Client: The target is a short-chain dehydrogenase from Paenibacillus, and the binder is a nanobody. Numbering runs sequentially along each chain.
Target sequence: MVYNAAHIAPGDPLSLTEQQLIEDFKVNTVGALTSAQQVIPDMVERKQGTLFFTGGGIALTPNPLYTSLSIGKAGIRSLALSMAETLAPYGIYVGQVLIADHVQQGTYYDPDRIADVYWKLYNEKNPAEYLFKE
Starting binder sequence: QVQLQESGGGLVQAGGSLRLSCAVSGSISSFNFMDWYRQAPGKQRELVASLFRNGNTNYADSVKGRFTITRDNAKNTVYLQMNSLKPEDTAVYYCHADRDDPDNVFRLDHYWGQGTQVTVSS

Predicted complex (target, then binder):
């Protein structure tokens, strides 16, 4: 499973509304939990599986102009690390790719390059966190 | 100490061809990507071509169908074949590669050559 959904909206912490933060968090973090919970029981039974979460460098270095996204990516980072530790005894690999800038075709952050990183991690079964940064 | 050394630049008339080489002082199989960038005077450096670890390639729109990136693992060399050259292709061309840092998951090792000049006269 790969969870790659995000809602990206500008907003500083002084102007961000409660409602906007809640709605963004549903996509940016809660959706990762609920999606993973749909597939984890079968993986645990089989003692094998791979879970990937798309993080962001913004989880490590928050951007005040994207406060809601920064919070959401910090949330998914915490979730991925907790799942990695919990699921390791069952032989399940949980990995997170933290993308350090805007995903854009024709740049270092090209979607096809990021897809190749996921394929590499799928075969290597490590690490739990991988920072993809130019 | 991985080092990248470009060669094959020079002066060519429009419509001509050049092949750039990037010699690597180590195994190229350890890299995630091998890339060619270019920088024209007064412009930002731009990605021109990429060779992925799995053998896939990617190109900037401005060079698609004219440029081809390849590698020779036995010689530890990456090539950029440039055909149908235009004055707009005039730039310093840089070889770039990255690989994982085995000691720090939050760092990639990035390597750059010193560049080779390509000049296309009309």
């Amino acid at each position: 499973m790969v969870y790659n959904a995000a809602h990206i909206a500008p907003g500083d912490p002084l102007s961000l509304t409660e409602q906007q933060l809640i709605e963004d968090f549903k996509v940016n973090t809660v959706g990762a939990l609920t999606s993973a919970q749909q597939v984890i029981p079968d993986m645990v039974e089989r003692k094998q599986g791979t879970l990937f979460f798309t993080g962001g460098g913004i989880a490590l270095t928050p951007n005040p102009l994207y406060t809601s996204l920064s919070i959401g990516k910090a949330g998914i980072r915490s979730l991925a690390l907790s799942m990695a530790e919990t699921l390791a005894p069952y032989g399940i690999y949980v990995g997170q790719v933290l993308i350090a800038d805007h995903v854009q075709q024709g740049t270092y952050y090209d979607p096809d390059r990021i897809a190749d990183v996921y394929w590499k991690l799928y075969n290597e079964k490590n690490p739990a966190e991988y920072l993809f940064k130019e | 100490q991985v080092q990248l050394q470009e060669s094959g630049g020079g002066l060519v008339q429009a419509g001509g061809s050049l092949r750039l080489s990037c010699a690597v002082s180590g195994s190229i199989s350890s890299f995630n990507f091998m890339d060619w960038y270019r920088q024209a005077p007064g412009k930002q450096r731009e990605l021109v071509a990429s060779l992925f670890r799995n053998g896939n390639t990617n190109y900037a729109d401005s060079v698609k169908g004219r440029f081809t990136i390849t590698r020779d693992n036995a010689k530890n060399t990456v090539y950029l074949q440039m055909n149908s050259l235009k004055p707009e292709d005039t730039a310093v061309y840089y070889c770039h590669a990255d690989r994982d840092d085995p000691d720090n998951v939050f760092r990639l090792d990035h390597y750059w050559g010193q560049g080779t000049q390509v000049t296309v006269s009309s």

Consultant: Structures and binding changes alike are computed, by a model that scores predicted interfaces, and nothing here is measured; whether any design really binds is unknown.

Client: The starting design is the first template. Trial 1 is N56R/V105I/H110N. What do the old residues touch?

Consultant: N56, in CDR2, has no steady target contact. In CDR3, V105 packs against target P127 and pairs backbone to backbone with target L131, while H110 stacks on target Y108 and E134 and hydrogen-bonds the backbone of target K133. The predicted effect is negative, so the template stays. R56 only grazes target D112, I105 loses the L131 pairing, and N110 keeps K133 and E134 but not Y108. Asparagine has no aromatic ring to offer Y108, which may be part of the cost.

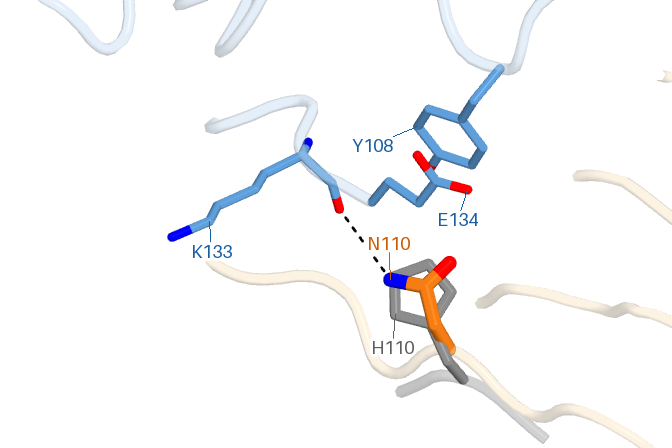
Close-up of H110N, old side chain gray, new one orange, with target residues Y108, K133 and E134 in blue. The close-ups each come from a single predicted structure, whose polar contacts are dashed; the text counts only contacts that most of the models share.

Client: Trial 2 is F106Y/H110N, both in CDR3. F106 sits against target L60, E129 and L131, and H110 has the contacts you just described. Does the pair help?

Consultant: No, it is computed to be strongly unfavorable, and the template is kept. The model finds no placement it trusts, so new contacts can't be read. Losing the histidine ring is again a plausible factor, but the two mutations can't be separated.

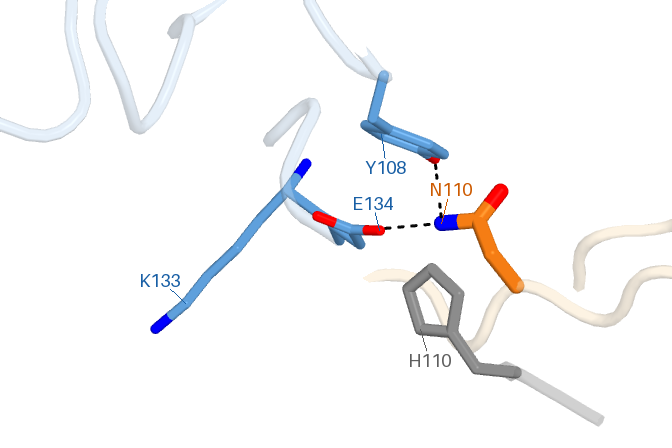
Close-up of H110N, with target residues Y108, K133 and E134.

Client: Trial 3 is D98T/R107Y, also in CDR3. What is at stake?

Consultant: D98 hydrogen-bonds target Y108 and packs on it; R107 has no steady contact. The modelled interface deteriorates sharply, without a reliable pose, and the template doesn't change. D98 is the likelier culprit, since threonine is shorter and carries no charge, but that is an inference.

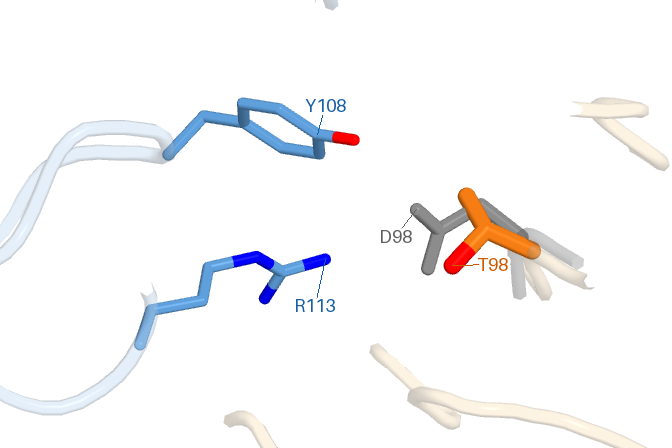
Close-up of D98T, with target residues Y108 and R113.

Client: Trial 4 is R53S/H110N. R53, in CDR2, lies at the fringe of target D116 and K120, and H110 holds Y108, E134 and the K133 backbone. What happens?

Consultant: The modelled interaction gets much weaker, and the template stands. The binder's placement is again uncertain. Serine is too short to reach as far as arginine, and asparagine lacks the ring; either could contribute.

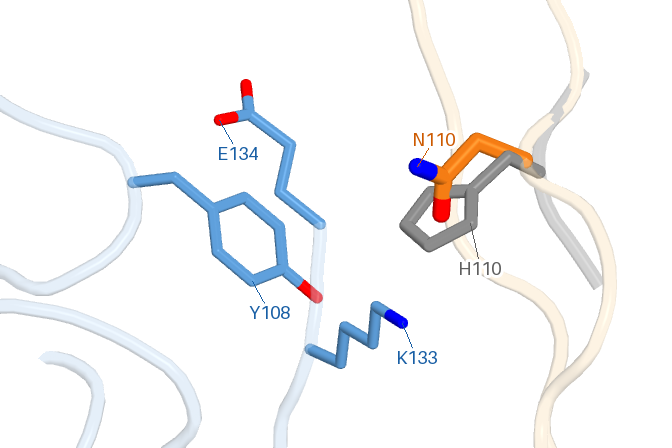
Close-up of H110N, laid onto the earlier design's pose, with target residues Y108, K133 and E134.

Client: Trial 5 is F33Y/D100G. What do those two do in the template?

Consultant: F33, in CDR1, packs on target R113, V117 and F132. D100, in CDR3, makes a salt bridge with target K120 and a hydrogen bond to target Y130, despite lying near the like-charged E124. The predicted effect is strongly negative, so neither mutation is kept. No dependable pose emerges. Glycine has no side chain, so it can't replace the charge facing K120, which probably matters.

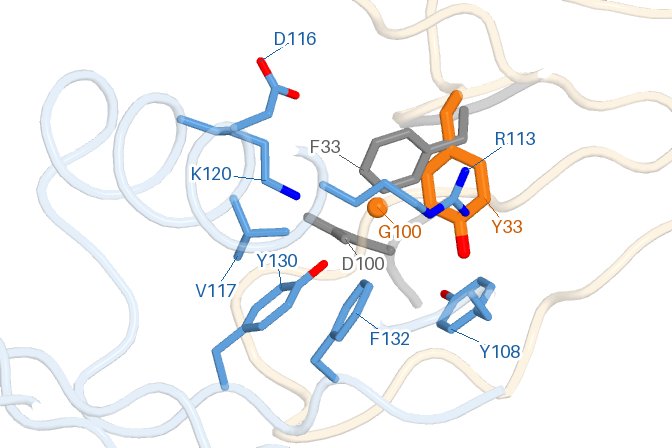
Close-up of F33Y and D100G, laid onto the earlier design's pose, with target residues Y108, R113, D116, V117, K120, Y130 and F132.

Client: Trial 6 is F52Y/N54R, both in CDR2. F52 packs on target D112, R113 and D116, and N54 hydrogen-bonds target D116. Better or worse?

Consultant: The modelled interface improves, and this pair becomes the new template. Y52 keeps all the packing and adds a hydrogen bond to the backbone of target R113. R54 forms a salt bridge with D116 and packs on target W119. A positive charge suits acidic D116, though the gain belongs to the pair.

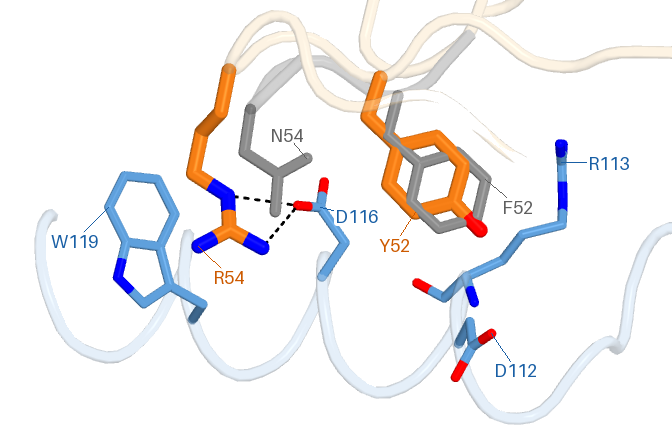
Close-up of F52Y and N54R, with target residues D112, R113, D116 and W119.

Client: Trial 7 is Y52F/N58D/L108G on that template. What is being altered?

Consultant: Y52 has the contacts just gained. N58, in CDR2, lightly touches target D110 and D112, and L108, in CDR3, packs on target Y130 and F132. Together, the three are computed to be highly unfavorable, and the template remains. The pose is not trustworthy. One likely problem is D58, a negative charge placed near two target aspartates.

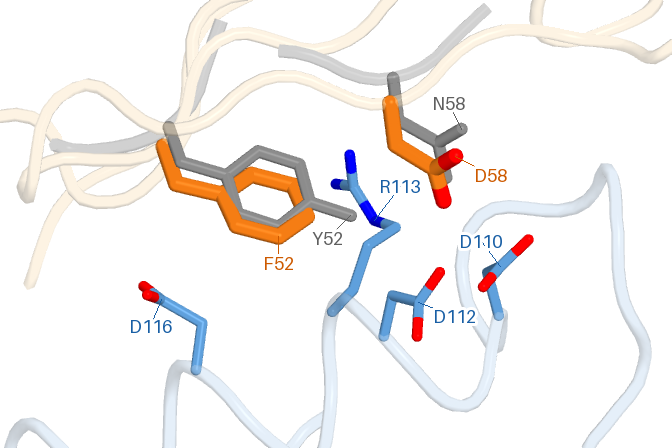
Close-up of Y52F and N58D, with target residues D110, D112, R113 and D116.

Client: Trial 8 is N104T/F106Y. N104, in CDR3, has no steady contact, and F106 still packs on target L60, E129 and L131. How does it fare?

Consultant: The predicted effect is positive, and the pair joins the template. Y106 hydrogen-bonds target N126, packs on target P127 and Y130, and pairs through its backbone with E129 and L131. T104 still touches nothing steadily. Tyrosine's hydroxyl offers a polar partner for N126 that phenylalanine lacks, a likely but unisolated contributor.

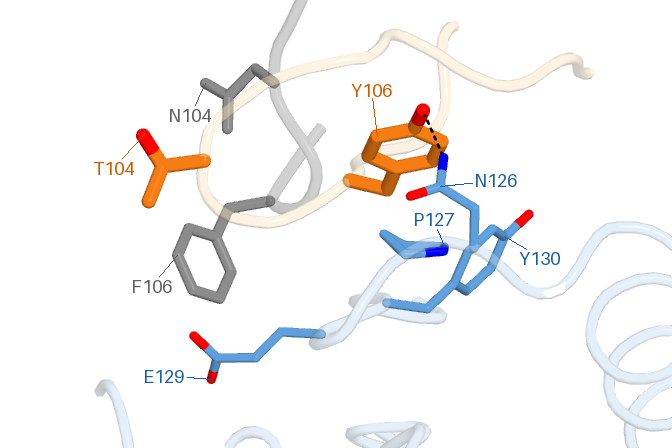
Close-up of F106Y and N104T, with the old binder laid onto the new pose and target residues N126, P127, E129 and Y130.

Client: Trial 9 is F33L/S50R/R107A. What do these residues contact now?

Consultant: F33 packs on target R113, D116 and V117; S50, in CDR2, hydrogen-bonds R113; R107 packs on target L131. The modelled interaction weakens greatly, so the template is unchanged. No pose is reliable. S50R probably hurts, because it brings a large positive side chain towards the positive R113.

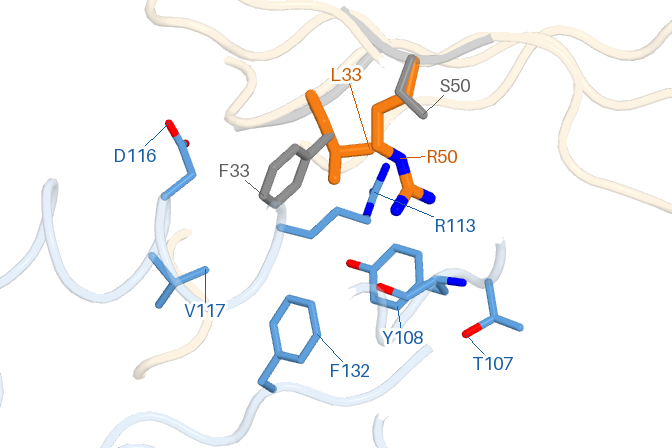
Close-up of F33L and S50R, laid onto the earlier design's pose, with target residues T107, Y108, R113, D116, V117 and F132.

Client: Trial 10 is D100H/Y106T. D100 has its salt bridge to K120 and hydrogen bond to Y130; Y106 has N126, P127, Y130 and the strand pairing. Can they be replaced?

Consultant: Not by this pair: the modelled interface deteriorates severely, and the template holds. H100 still packs on Y130 but loses the salt bridge, while T106 packs only on L60 and loses the pairing with E129 and L131. Losing the negative charge opposite K120 is a likely part of the cost.

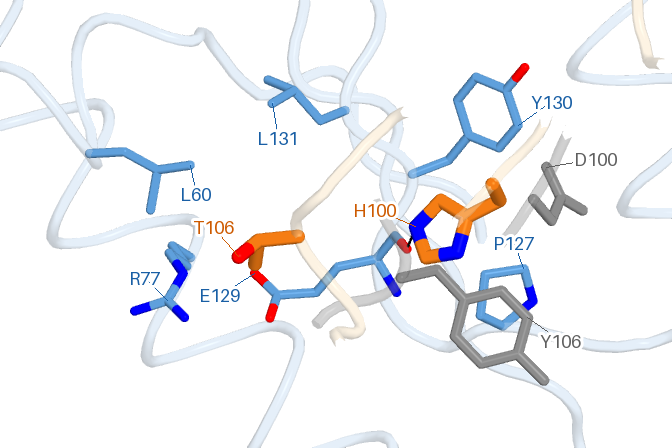
Close-up of Y106T and D100H, with the old binder laid onto the new pose and target residues L60, R77, P127, E129, Y130 and L131.

Client: Trial 11 is R53S/N56R. R53 sits near the like-charged K120, and N56 just brushes D116. Does relocating the charge work?

Consultant: The pair is computed to be unfavorable, and the template stays. S53 has no steady contact, yet R56 gains a salt bridge with D112. The contacts alone don't explain the loss; perhaps arginine at 53 contributes more than its awkward neighbor suggests.

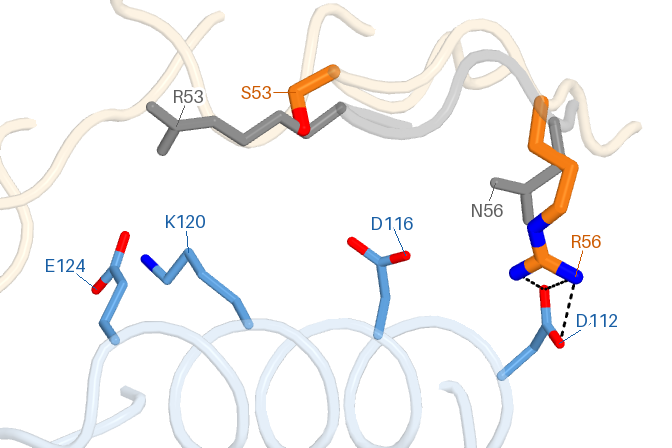
Close-up of R53S and N56R, with target residues D112, D116, K120 and E124.

Client: Trial 12 is Y52N/R107V/H110Y. What do the old residues hold?

Consultant: Y52 packs on D112, R113 and D116 and bonds the R113 backbone; R107 packs on L131; H110 covers Y108 and E134 and bonds the K133 backbone. The predicted effect is strongly negative, and nothing carries over. The model gives no firm pose. Asparagine is small and non-aromatic, so it probably can't fill Y52's place.

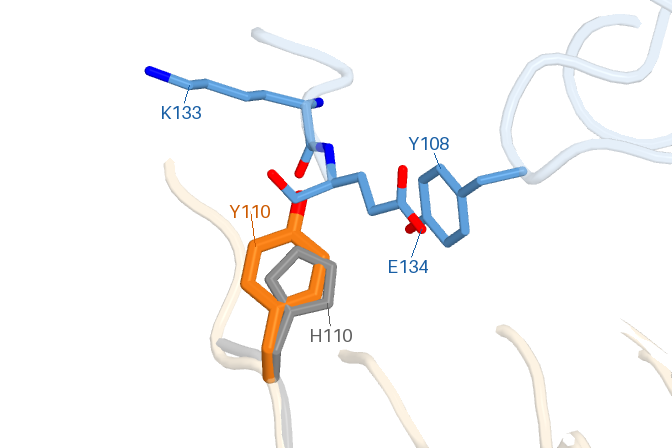
Close-up of H110Y, laid onto the earlier design's pose, with target residues Y108, K133 and E134.

Client: Trial 13 is D98N/L108R. D98 hydrogen-bonds Y108, and L108 packs on Y130 and F132. What follows?

Consultant: A much weaker modelled interaction, again without a settled pose, so the template is retained. L108R likely matters, as it puts a charge where a greasy side chain meets two aromatic rings.

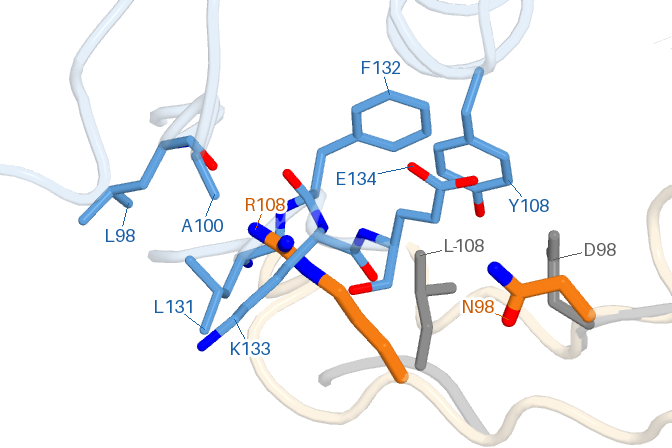
Close-up of L108R and D98N, laid onto the earlier design's pose, with target residues L98, A100, Y108, L131, F132, K133 and E134.

Client: Trial 14 is H96F/H110R. H96, in CDR3, has only slight contact with Y108; H110 is as before. Is more contact available?

Consultant: Some is, yet the mutations are computed to be highly unfavorable, and the template persists. F96 packs on Y108, and R110 packs on K133 and E134 and bonds both backbones. However, R110 gives up Y108, and Y106 loses N126. Arginine's charge beside K133 may be unwelcome, but the contacts don't fully explain so large a drop.

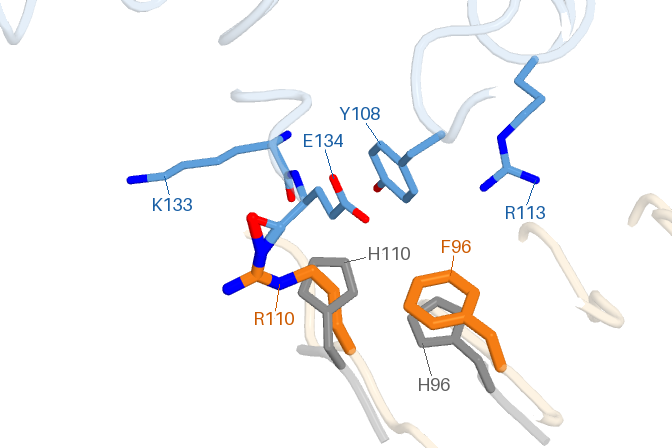
Close-up of H110R and H96F, with target residues Y108, R113, K133 and E134.

Client: Trial 15 is R54G/D98A. R54 packs on W119, and D98 hydrogen-bonds Y108. What if both side chains are cut back?

Consultant: The modelled interface deteriorates markedly, and the template is untouched. The binder shifts to a different pose, where the backbone of G54 bonds target Q19 and A98 has no steady contact. Neither small residue can replace the lost polar side chain, which may be why the original placement isn't held.

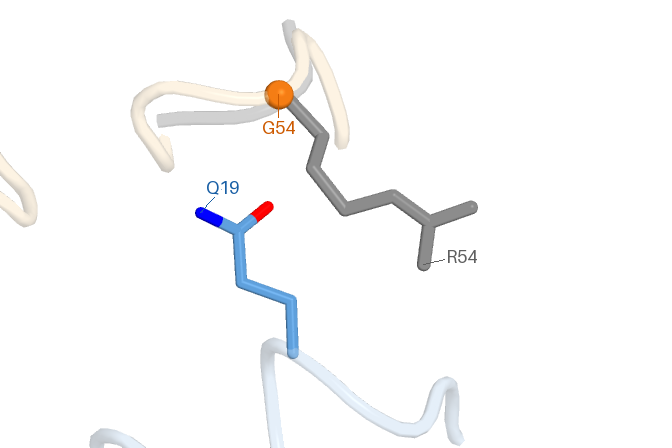
Close-up of R54G, with the old binder laid onto the new pose and target residue Q19.

Client: Trial 16 is N56R/D101V/R107Y. N56 brushes D116, D101 in CDR3 touches nothing steadily, and R107 packs on L131. What is the verdict?

Consultant: The modelled interaction gets stronger, and all three mutations enter the template. R56 packs on D112 and forms a salt bridge with it, V101 remains without steady contact, and Y107 only skims L131. Opposite charges at R56 and D112 are the likeliest help, but the trial doesn't isolate them.

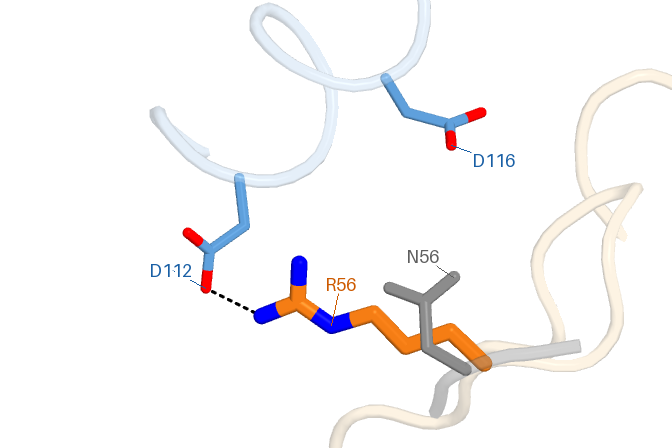
Close-up of N56R, with target residues D112 and D116.

Client: Which design is best overall?

Consultant: The one from trial 16, predicted to be far better than the start, with a confident modelled interface.
Final binder sequence: QVQLQESGGGLVQAGGSLRLSCAVSGSISSFNFMDWYRQAPGKQRELVASLYRRGRTNYADSVKGRFTITRDNAKNTVYLQMNSLKPEDTAVYYCHADRDVPDTVYYLDHYWGQGTQVTVSS

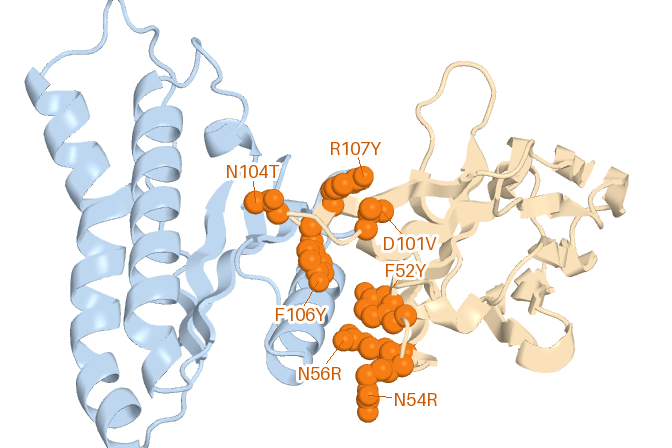
The whole final complex, target pale blue and binder pale orange, with the side chains that differ from the start as orange spheres.

Client: What does this target want from a binder?

Consultant: The predictions favor matching charges along the target's helix. Arginines at 54 and 56 suit acidic D116 and D112, and an acid at 100 suits K120; both replacements of D100 lose, though always in company. R53 seems worth keeping, since both trials of R53S lose, and in the final model it reaches E124.

Position 52 favors an aromatic ring with a hydroxyl, and 33 favors phenylalanine, as tyrosine and leucine both sit in losing combinations. A small polar serine at 50 suits R113 better than arginine appears to.

Along the strand, 108 wants a greasy side chain, neither glycine nor arginine. Tyrosine at 106 does well beside N104T but fails beside H110N, so its value depends on its surroundings. Near Y108, keep D98 and H110: every substitute tried at either one loses, again never alone. At 107, tyrosine appears in both a losing and a winning set, so no firm rule follows.

Above all, avoid like charges facing each other, and avoid trimming side chains that anchor the pose.